Side-chain swaps in an antibody Fv against an Hsp90 activator homologue

The target is Activator of Hsp90 ATPase homologue 1/2-like C-terminal domain-containing protein.

Target sequence: MNPTDTTAQSQTESISFEFDLKHSPEKVWRALTEPALLAEWLLPTIGLQLEPGAAFTLKTQPYPGWDGTVNCRFVEIEAHRKLSYTWSVPFLETVVTFTLTPTASGTRLSLVQSGFKPDQKQNFGGARYGWKMMGGKLVDLLERIS

Starting Fv: VH: QVQLQESGPGLVKPSETLSLTCTVSGFSISNAFWHWVRQAPGKGLEWLGVIAYKGNSDYNTPFTSRLTISVDTSKNQFSLKLSSVTAADTAVYYCARNFFGFYDHWGQGTLVTVSS VL: EIVLTQSPDFQSVTPKEKVTITCRASQSVDWQLHWYQQKPDQSPKLLIKHIDELESGIPSRFSGSGSGTDFTLTINSLEAEDAATYYCQQSDIDTTTFGQGTKLEIK

The predicted pose of the binder on its target:
């Protein structure tokens, strides 16, 4: 149901998911851009300023050798329509793109993460699983907020 | 496709240095976190330390004074040196690739015995 | 340092039974709790990552669950080939630690 994994099976370069949301594009946009909401479904943020080219970080569980910092930089911001930023962790540099399309009952949200290289199949699989899980948390969050 | 193989002497005298090398094939050593884990006979798994290409290393606290992990990118290898060994250091030594917290690839393990 | 304590240390089991192994952490552990299988004279093999994510190629009879400090590995309908030692594992910024292991034998 939500999200639906729409990743093409013939490749390991790009991950995609689609959500059929009963919430306005404005409400979905808040969940994608507000630090307090991001911390509930995605990850805590540091230094997020919603401006083209601006850098920010997300923080995940640290491990020996890595402090859990995800380095991000906004690539494209079209309010209530499209949000894209880089997603960089050790040895991996990708781009995450959210696209919002109004529907009769709310919003269709498309999530794409692209830029995985042929030798990064474990990163691809891990990210695919992670988006399924966090995408479920996004759906639950949207049900709780007004 | 990714394979790790430990190599080095199977017998080391007390007070000397244990030295092992892990050779990685099917994957560039520059693109992951590399760990050493050991297992004393009949015992559980014990983490020793990690190194990433370009200098992120951490060692488990009991070993910080004795352990060095290094990387040789030209040979696609990383290595372990454990100084001043005792019989307590007798174990099977594993190299492993860690992917953000879990070990998805392990070497076959090599037994190192510390004995006079 | 986070200590992982497994229970039981050892269990004699019959094929087709449901087997449950527990792992208790001395402090809360979020997503970063993983399970490994180690057969005699073999390297550990990743079974489950992030509490409940089955690794590719692992039979669906294995499952994981839990949160906070209490985690469980379950084998539904045990097979003879599942005789092995099982370890839980976690990482934080300072260390990676393993549980002491749970040995399953077929009887």
């Amino acid at each position: 149901m939500n999200p639906t994994d729409t990743t093409a099976q013939s490749q390991t370069e790009s991950i995609s998911f689609e959500f059929d949301l009963k919430h306005s594009p404005e409400k979905v946009w808040r969940a994608l851009t507000e630090p307090a909401l991001l911390a509930e479904w995605l990850l805590p943020t540091i230094g997020l300023q919603l401006e083209p080219g601006a850098a920010f970080t997300l923080k995940t569980q640290p491990y020996p050798g890595w402090d859990g910092t995800v380095n991000c930089r906004f690539v494209e911001i079209e309010a209530h329509r499209k949000l894209s930023y880089t997603w960089s962790v050790p040895f991996l540099e990708t781009v995450v793109t959210f696209t919002l399309t109004p529907t009769a009952s709310g919003t269709r949200l498309s999530l794409v993460q692209s830029g995985f290289k042929p030798d990064q199949k474990q990163n691809f699989g891990g990210a695919r699983y992670g988006w399924k899980m966090m995408g479920g948390k996004l759906v639950d969050l949207l049900e709780r907020i007004s | 496709q990714v394979q790790l193989q430990e190599s080095g002497p199977g017998l080391v005298k007390p007070s000397e240095t244990l030295s092992l090398t892990c050779t990685v094939s099917g994957f560039s050593i520059s693109n992951a976190f590399w760990h050493w884990v050991r297992q004393a006979p009949g015992k559980g798994l014990e983490w020793l330390g990690v190194i990433a290409y370009k200098g992120n290393s951490d060692y488990n606290t009991p070993f910080t004074s004795r352990l060095t992990i290094s990387v040789d990118t030209s040979k696609n290898q990383f290595s372990l040196k454990l100084s001043s060994v005792t019989a307590a250091d007798t174990a099977v030594y594993y190299c492993a690739r860690n992917f953000f917290g879990f070990y998805d690839h392990w070497g076959q393990g090599t037994l190192v015995t510390v004995s006079s | 340092e986070i200590v992982l304590t497994q229970s039981p240390d050892f269990q004699s089991v019959t094929p087709k039974e449901k087997v449950t192994i527990t792992c208790r952490a001395s402090q809360s552990v979020d997503w970063q709790l993983h399970w490994y299988q180690q057969k005699p004279d073999q390297s550990p093999k990743l079974l489950i990552k992030h509490i409940d994510e089955l690794e590719s190629g692992i039979p669906s009879r294995f499952s994981g669950s839990g949160s906070g400090t209490d985690f469980t590995l379950t084998i539904n309908s045990l097979e003879a080939e599942d005789a092995a030692t099982y370890y839980c594992q976690q990482s934080d910024i300072d260390t990676t630690t393993f549980g002491q292991g749970t040995k399953l034998e077929i009887k």

All the structures and binding effects described here are computed predictions, and none has been measured.

The first design swaps F to H at position 27 of the heavy chain (HC; the light chain is LC, and each chain is numbered sequentially). The phenylalanine, in CDR-H1, rests against target D119. The predicted grip stays about as it was, and the starting Fv remains the incumbent. The histidine finds no steady partner, which suggests that the contact with target D119 contributes little.

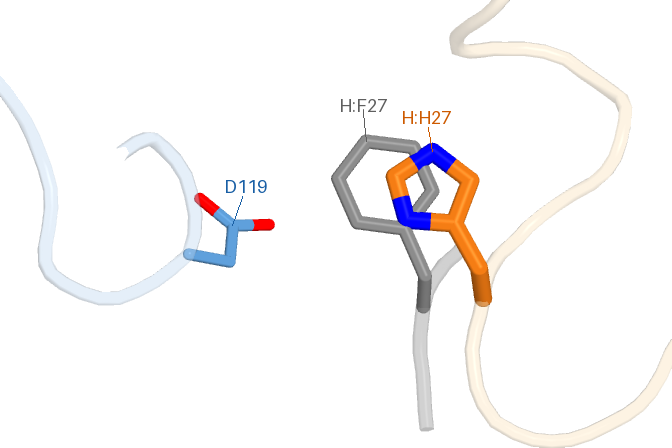
HC F to H at position 27 beside target D119, with the old side chain gray, the new one orange and the target blue. Here and below, any dashes link polar atoms that lie close in one sampled model; a bond that most other predictions lack is treated as absent in the text.

Next is F to W at HC position 100, in CDR-H3. The phenylalanine lies against target Y63, W66, V89 and P90, and its backbone hydrogen-bonds to that Y63. This variant is predicted to leave the Fv less able to bind. It cannot be placed reliably on the target, so crowding by the larger indole is only a guess.

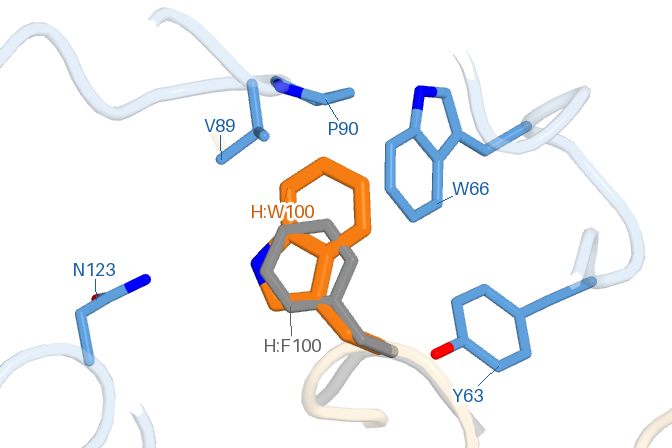
HC F to W at position 100, laid onto the earlier pose, with target Y63, W66, V89, P90 and N123.

In CDR-L3, T to R at LC position 96 replaces a residue that just grazes target P64. One would expect this design to bind more weakly than the incumbent. No trustworthy arrangement of the complex emerges, though a long, charged side chain may be hard to accommodate beside the proline.

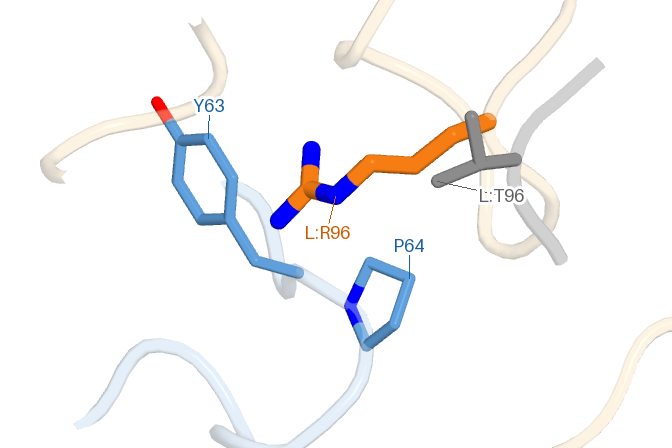
LC T to R at position 96, with target Y63 and P64.

HC D104, in CDR-H3, both touches and hydrogen-bonds to target Q122. Applied to the incumbent, D to H at position 104 is computed to disfavor binding. The new geometry is uncertain, but an imidazole is plausibly a poor substitute for a carboxylate accepting a hydrogen bond from the glutamine.

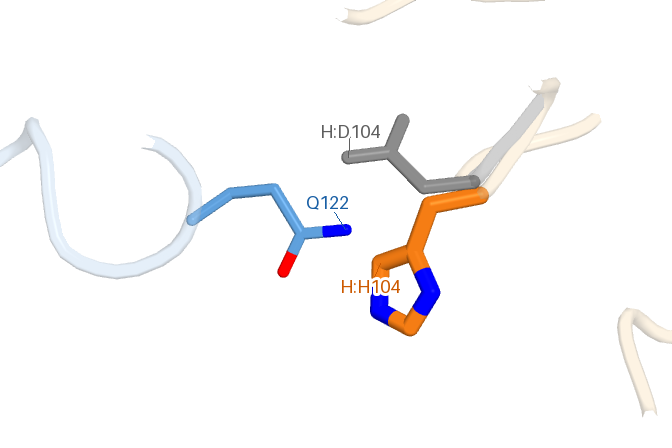
HC D to H at position 104, superimposed on the earlier pose, with target Q122.

HC N31, in CDR-H1, sits against target F91. Swapping N to W at position 31 appears, in the prediction, to impair binding. Two aromatic rings could in principle stack, but the design settles into no convincing binding mode, so there are no contacts to explain the result.

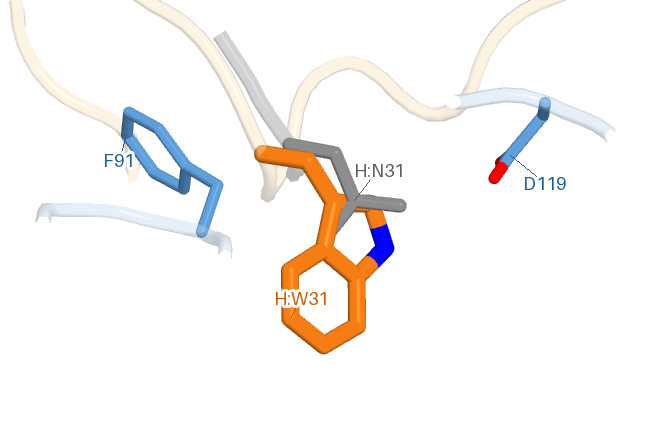
HC N to W at position 31, overlaid on the earlier pose, with target F91 and D119.

HC D58, in CDR-H2, hydrogen-bonds to the backbone of target G65. With D to Y at position 58, the modelled Fv grips the target far better, and this design becomes the incumbent. The tyrosine lies against target G65, where the absence of a side chain probably lets a flat ring approach the backbone closely. The surroundings shift too. HC F33 trades target W66 for Y63, LC W31 gains target T60 and Q61, and HC F100 leaves target Y63 and W66. The benefit may therefore come partly from a reseating of this whole target loop.

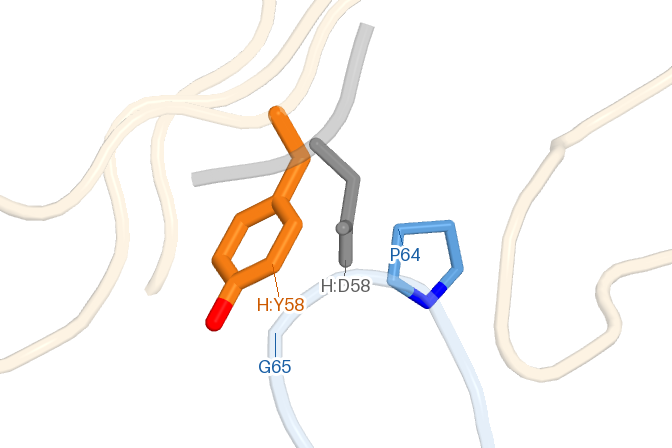
HC D to Y at position 58, with target P64 and G65.

The Fv, now carrying HC Y58, is altered by F to A at HC position 99, a CDR-H3 site that contacts target Q122. Its predicted grip is essentially unchanged, and the swap is not kept. Alanine still reaches that glutamine, so the ring seems dispensable.

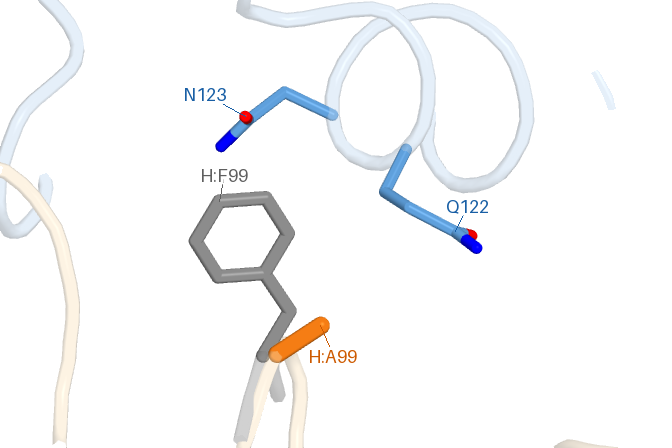
HC F to A at position 99, with target Q122 and N123.

Next door, HC F100 now leans on target N123. The variant with F to L at position 100 is predicted to be better able to bind, and it takes over as incumbent. The leucine only brushes target Y63, Q122 and N123, while HC H35 replaces HC V50 against target P64. Such light contacts do not readily explain the gain, but a smaller side chain may let the neighboring loops settle more comfortably.

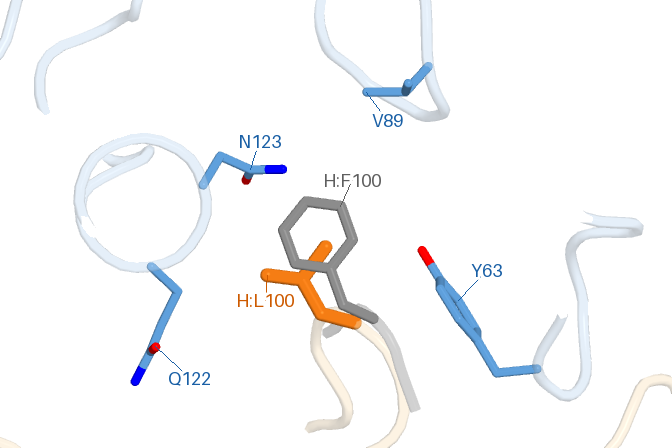
HC F to L at position 100, with target Y63, V89, Q122 and N123.

In CDR-L1, Q to K at LC position 32 changes a residue lying against target Q61. One would expect this design to bind far more weakly than the incumbent. The lysine still touches that glutamine, and target P64 goes back from HC H35 to HC V50. These changes seem too modest for so large a loss, and the cost may lie in partly burying a positive charge.

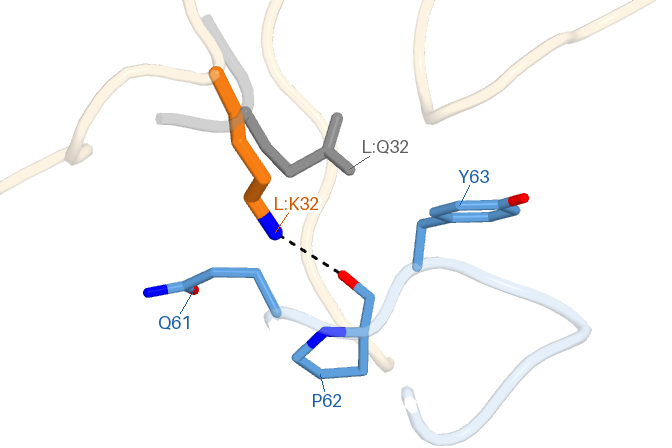
LC Q to K at position 32, with target Q61, P62 and Y63.

Back in CDR-H3, HC F99 still rests on target Q122. Applied to the incumbent, F to T at position 99 is computed to favor binding, and it is carried forward with HC Y58 and L100. Threonine keeps the contact, and HC L100 now sits properly against target Q122 and N123. Since alanine made no real difference, albeit beside HC F100, small size may not be the whole explanation. Threonine's branching or hydroxyl could help to position the loop.

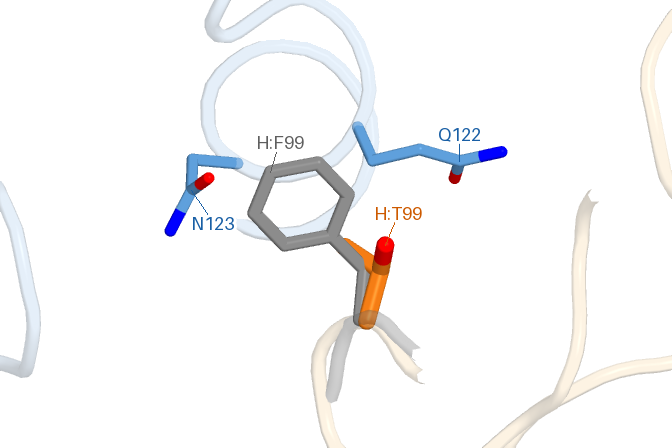
HC F to T at position 99, with target Q122 and N123.

LC I93, in CDR-L3, contacts target P62 and D67. Swapping I to L at position 93 appears to have no appreciable effect on predicted binding, so isoleucine stays. Leucine touches the same residues, suggesting that either aliphatic shape will serve.

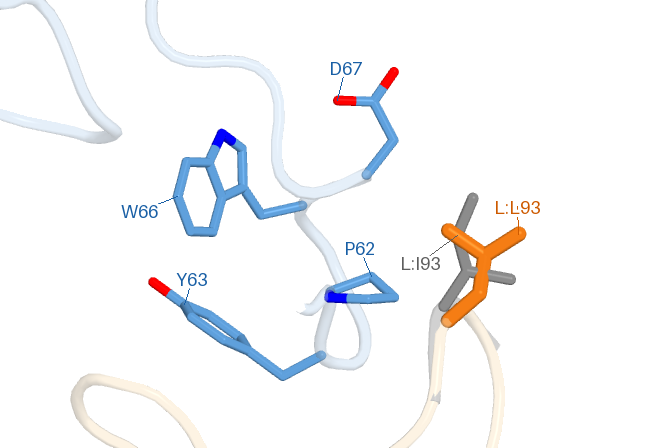
LC I to L at position 93, with target P62, Y63, W66 and D67.

The next design swaps L to F at HC position 100, where leucine meets target Q122 and N123, putting the original ring beside HC T99. With this swap, the modelled Fv grips the target worse. Phenylalanine holds only target N123, HC H35 loses target P64, and LC D30 loses a hydrogen bond to target Q61. Together with the earlier tryptophan result, this suggests that a bulky aromatic fits the site less well than leucine.

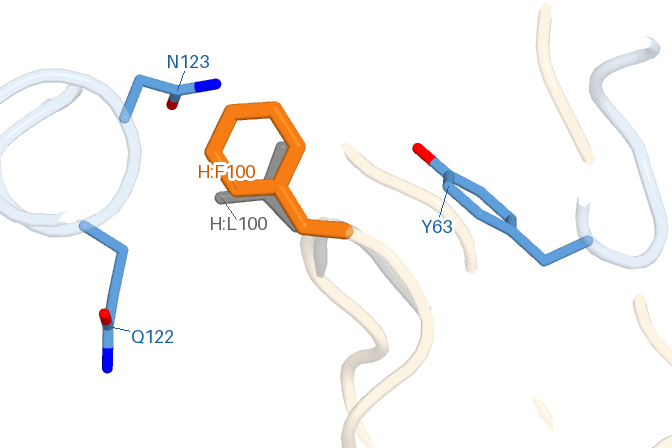
HC L to F at position 100, with target Y63, Q122 and N123.

The incumbent is then altered by D to L at LC position 92, a CDR-L3 residue that only skims target P62, Y63 and P64. Its predicted grip is greatly loosened. Leucine does settle against target P62, but LC I93 loses that proline, LC S91 loses target Y63 and LC W31 loses target T60. The aspartate may matter mainly for holding its neighbors in place.

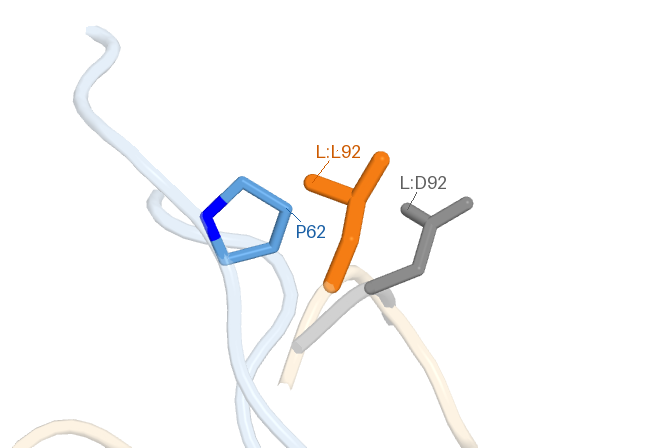
LC D to L at position 92, with target P62.

HC G101, in CDR-H3, makes glancing contact with target Y63. The variant with G to F at position 101 is predicted to be far less able to bind. The ring meets target Y63 and W66, and HC H35 and N98 gain hydrogen bonds to that tyrosine. Yet HC H35 comes away from target P64, and LC W31 from target T60 and Q61. The added bulk probably displaces the target loop, or CDR-H3 may need glycine's backbone freedom. New contacts alone are evidently a poor guide.

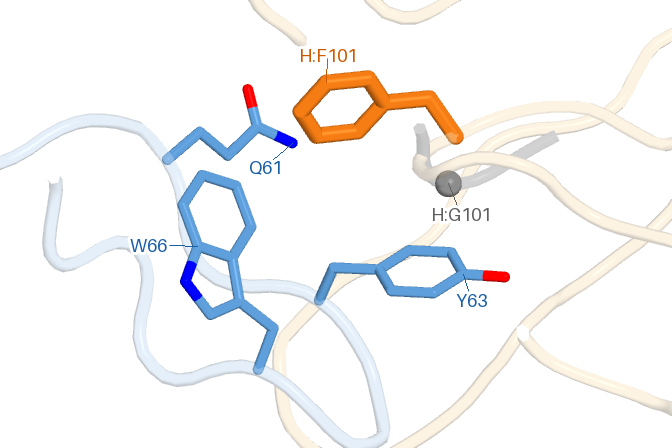
HC G to F at position 101, with target Q61, Y63 and W66.

Swapping D to R at LC position 92 reverses the charge of the residue that lightly touches target P62, Y63 and P64. One would expect this design to bind far more weakly than the incumbent. Arginine scarcely reaches target Q61 and P62, and HC L100 loses target Q122. As with the leucine swap here, LC W31 parts from target T60 and LC S91 from target Y63. Similar damage from such different side chains points to the missing aspartate as the likely cause.

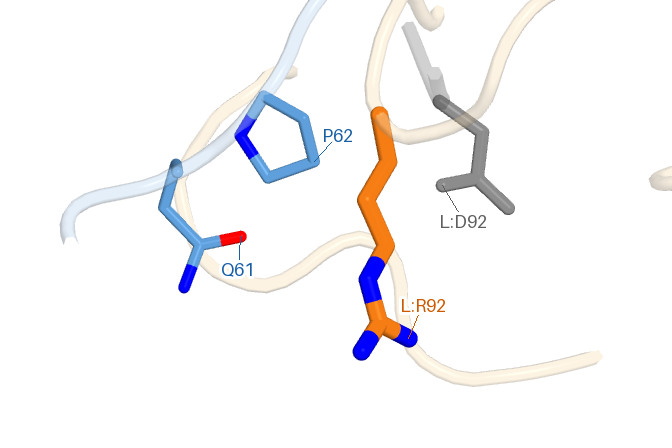
LC D to R at position 92, with target Q61 and P62.

The best design overall carries three HC swaps: D to Y at position 58, F to T at position 99 and F to L at position 100. It is predicted to bind far better than the start, and its interface is modelled with confidence.

Final Fv: VH: QVQLQESGPGLVKPSETLSLTCTVSGFSISNAFWHWVRQAPGKGLEWLGVIAYKGNSYYNTPFTSRLTISVDTSKNQFSLKLSSVTAADTAVYYCARNTLGFYDHWGQGTLVTVSS VL: EIVLTQSPDFQSVTPKEKVTITCRASQSVDWQLHWYQQKPDQSPKLLIKHIDELESGIPSRFSGSGSGTDFTLTINSLEAEDAATYYCQQSDIDTTTFGQGTKLEIK

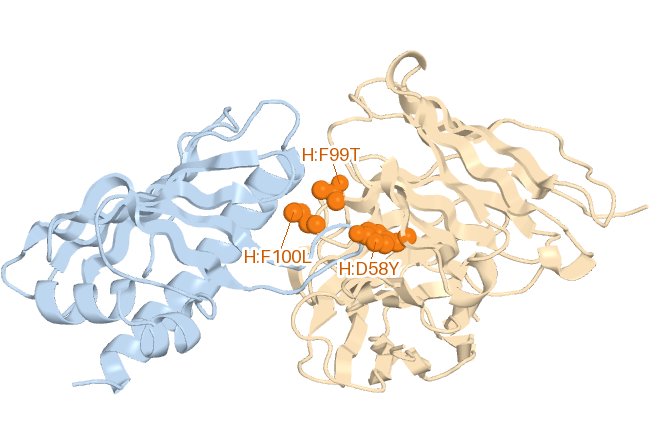
The whole final complex, with the target pale blue, the Fv pale orange and the side chains that differ from the start as orange spheres.

The predictions favor a binder that holds both the target loop from T60 to D67 and the helical patch around target Q122 and N123. On the loop, they favor tyrosine at HC 58 against target G65. HC F33, H35 and W47 and LC D30, W31 and S91 supply the surrounding contacts, with either isoleucine or leucine at LC 93. On the helix, they favor threonine at HC 99 and leucine at HC 100 over aromatic rings. Target Q122 lies against HC F102 and takes polar partners in HC D104, LC K49 and LC E55, while LC D52 and E53 meet target Y129. Of these supporting residues on the helix, only HC D104 is tested.

The predictions also favor keeping HC G101, LC Q32 and LC D92, whose modest contacts understate the cost of replacing them. The swaps to avoid are tryptophan at HC 31 or 100, phenylalanine at HC 101, histidine at HC 104, leucine at LC 92, and long, positively charged side chains at LC 32, 92 or 96.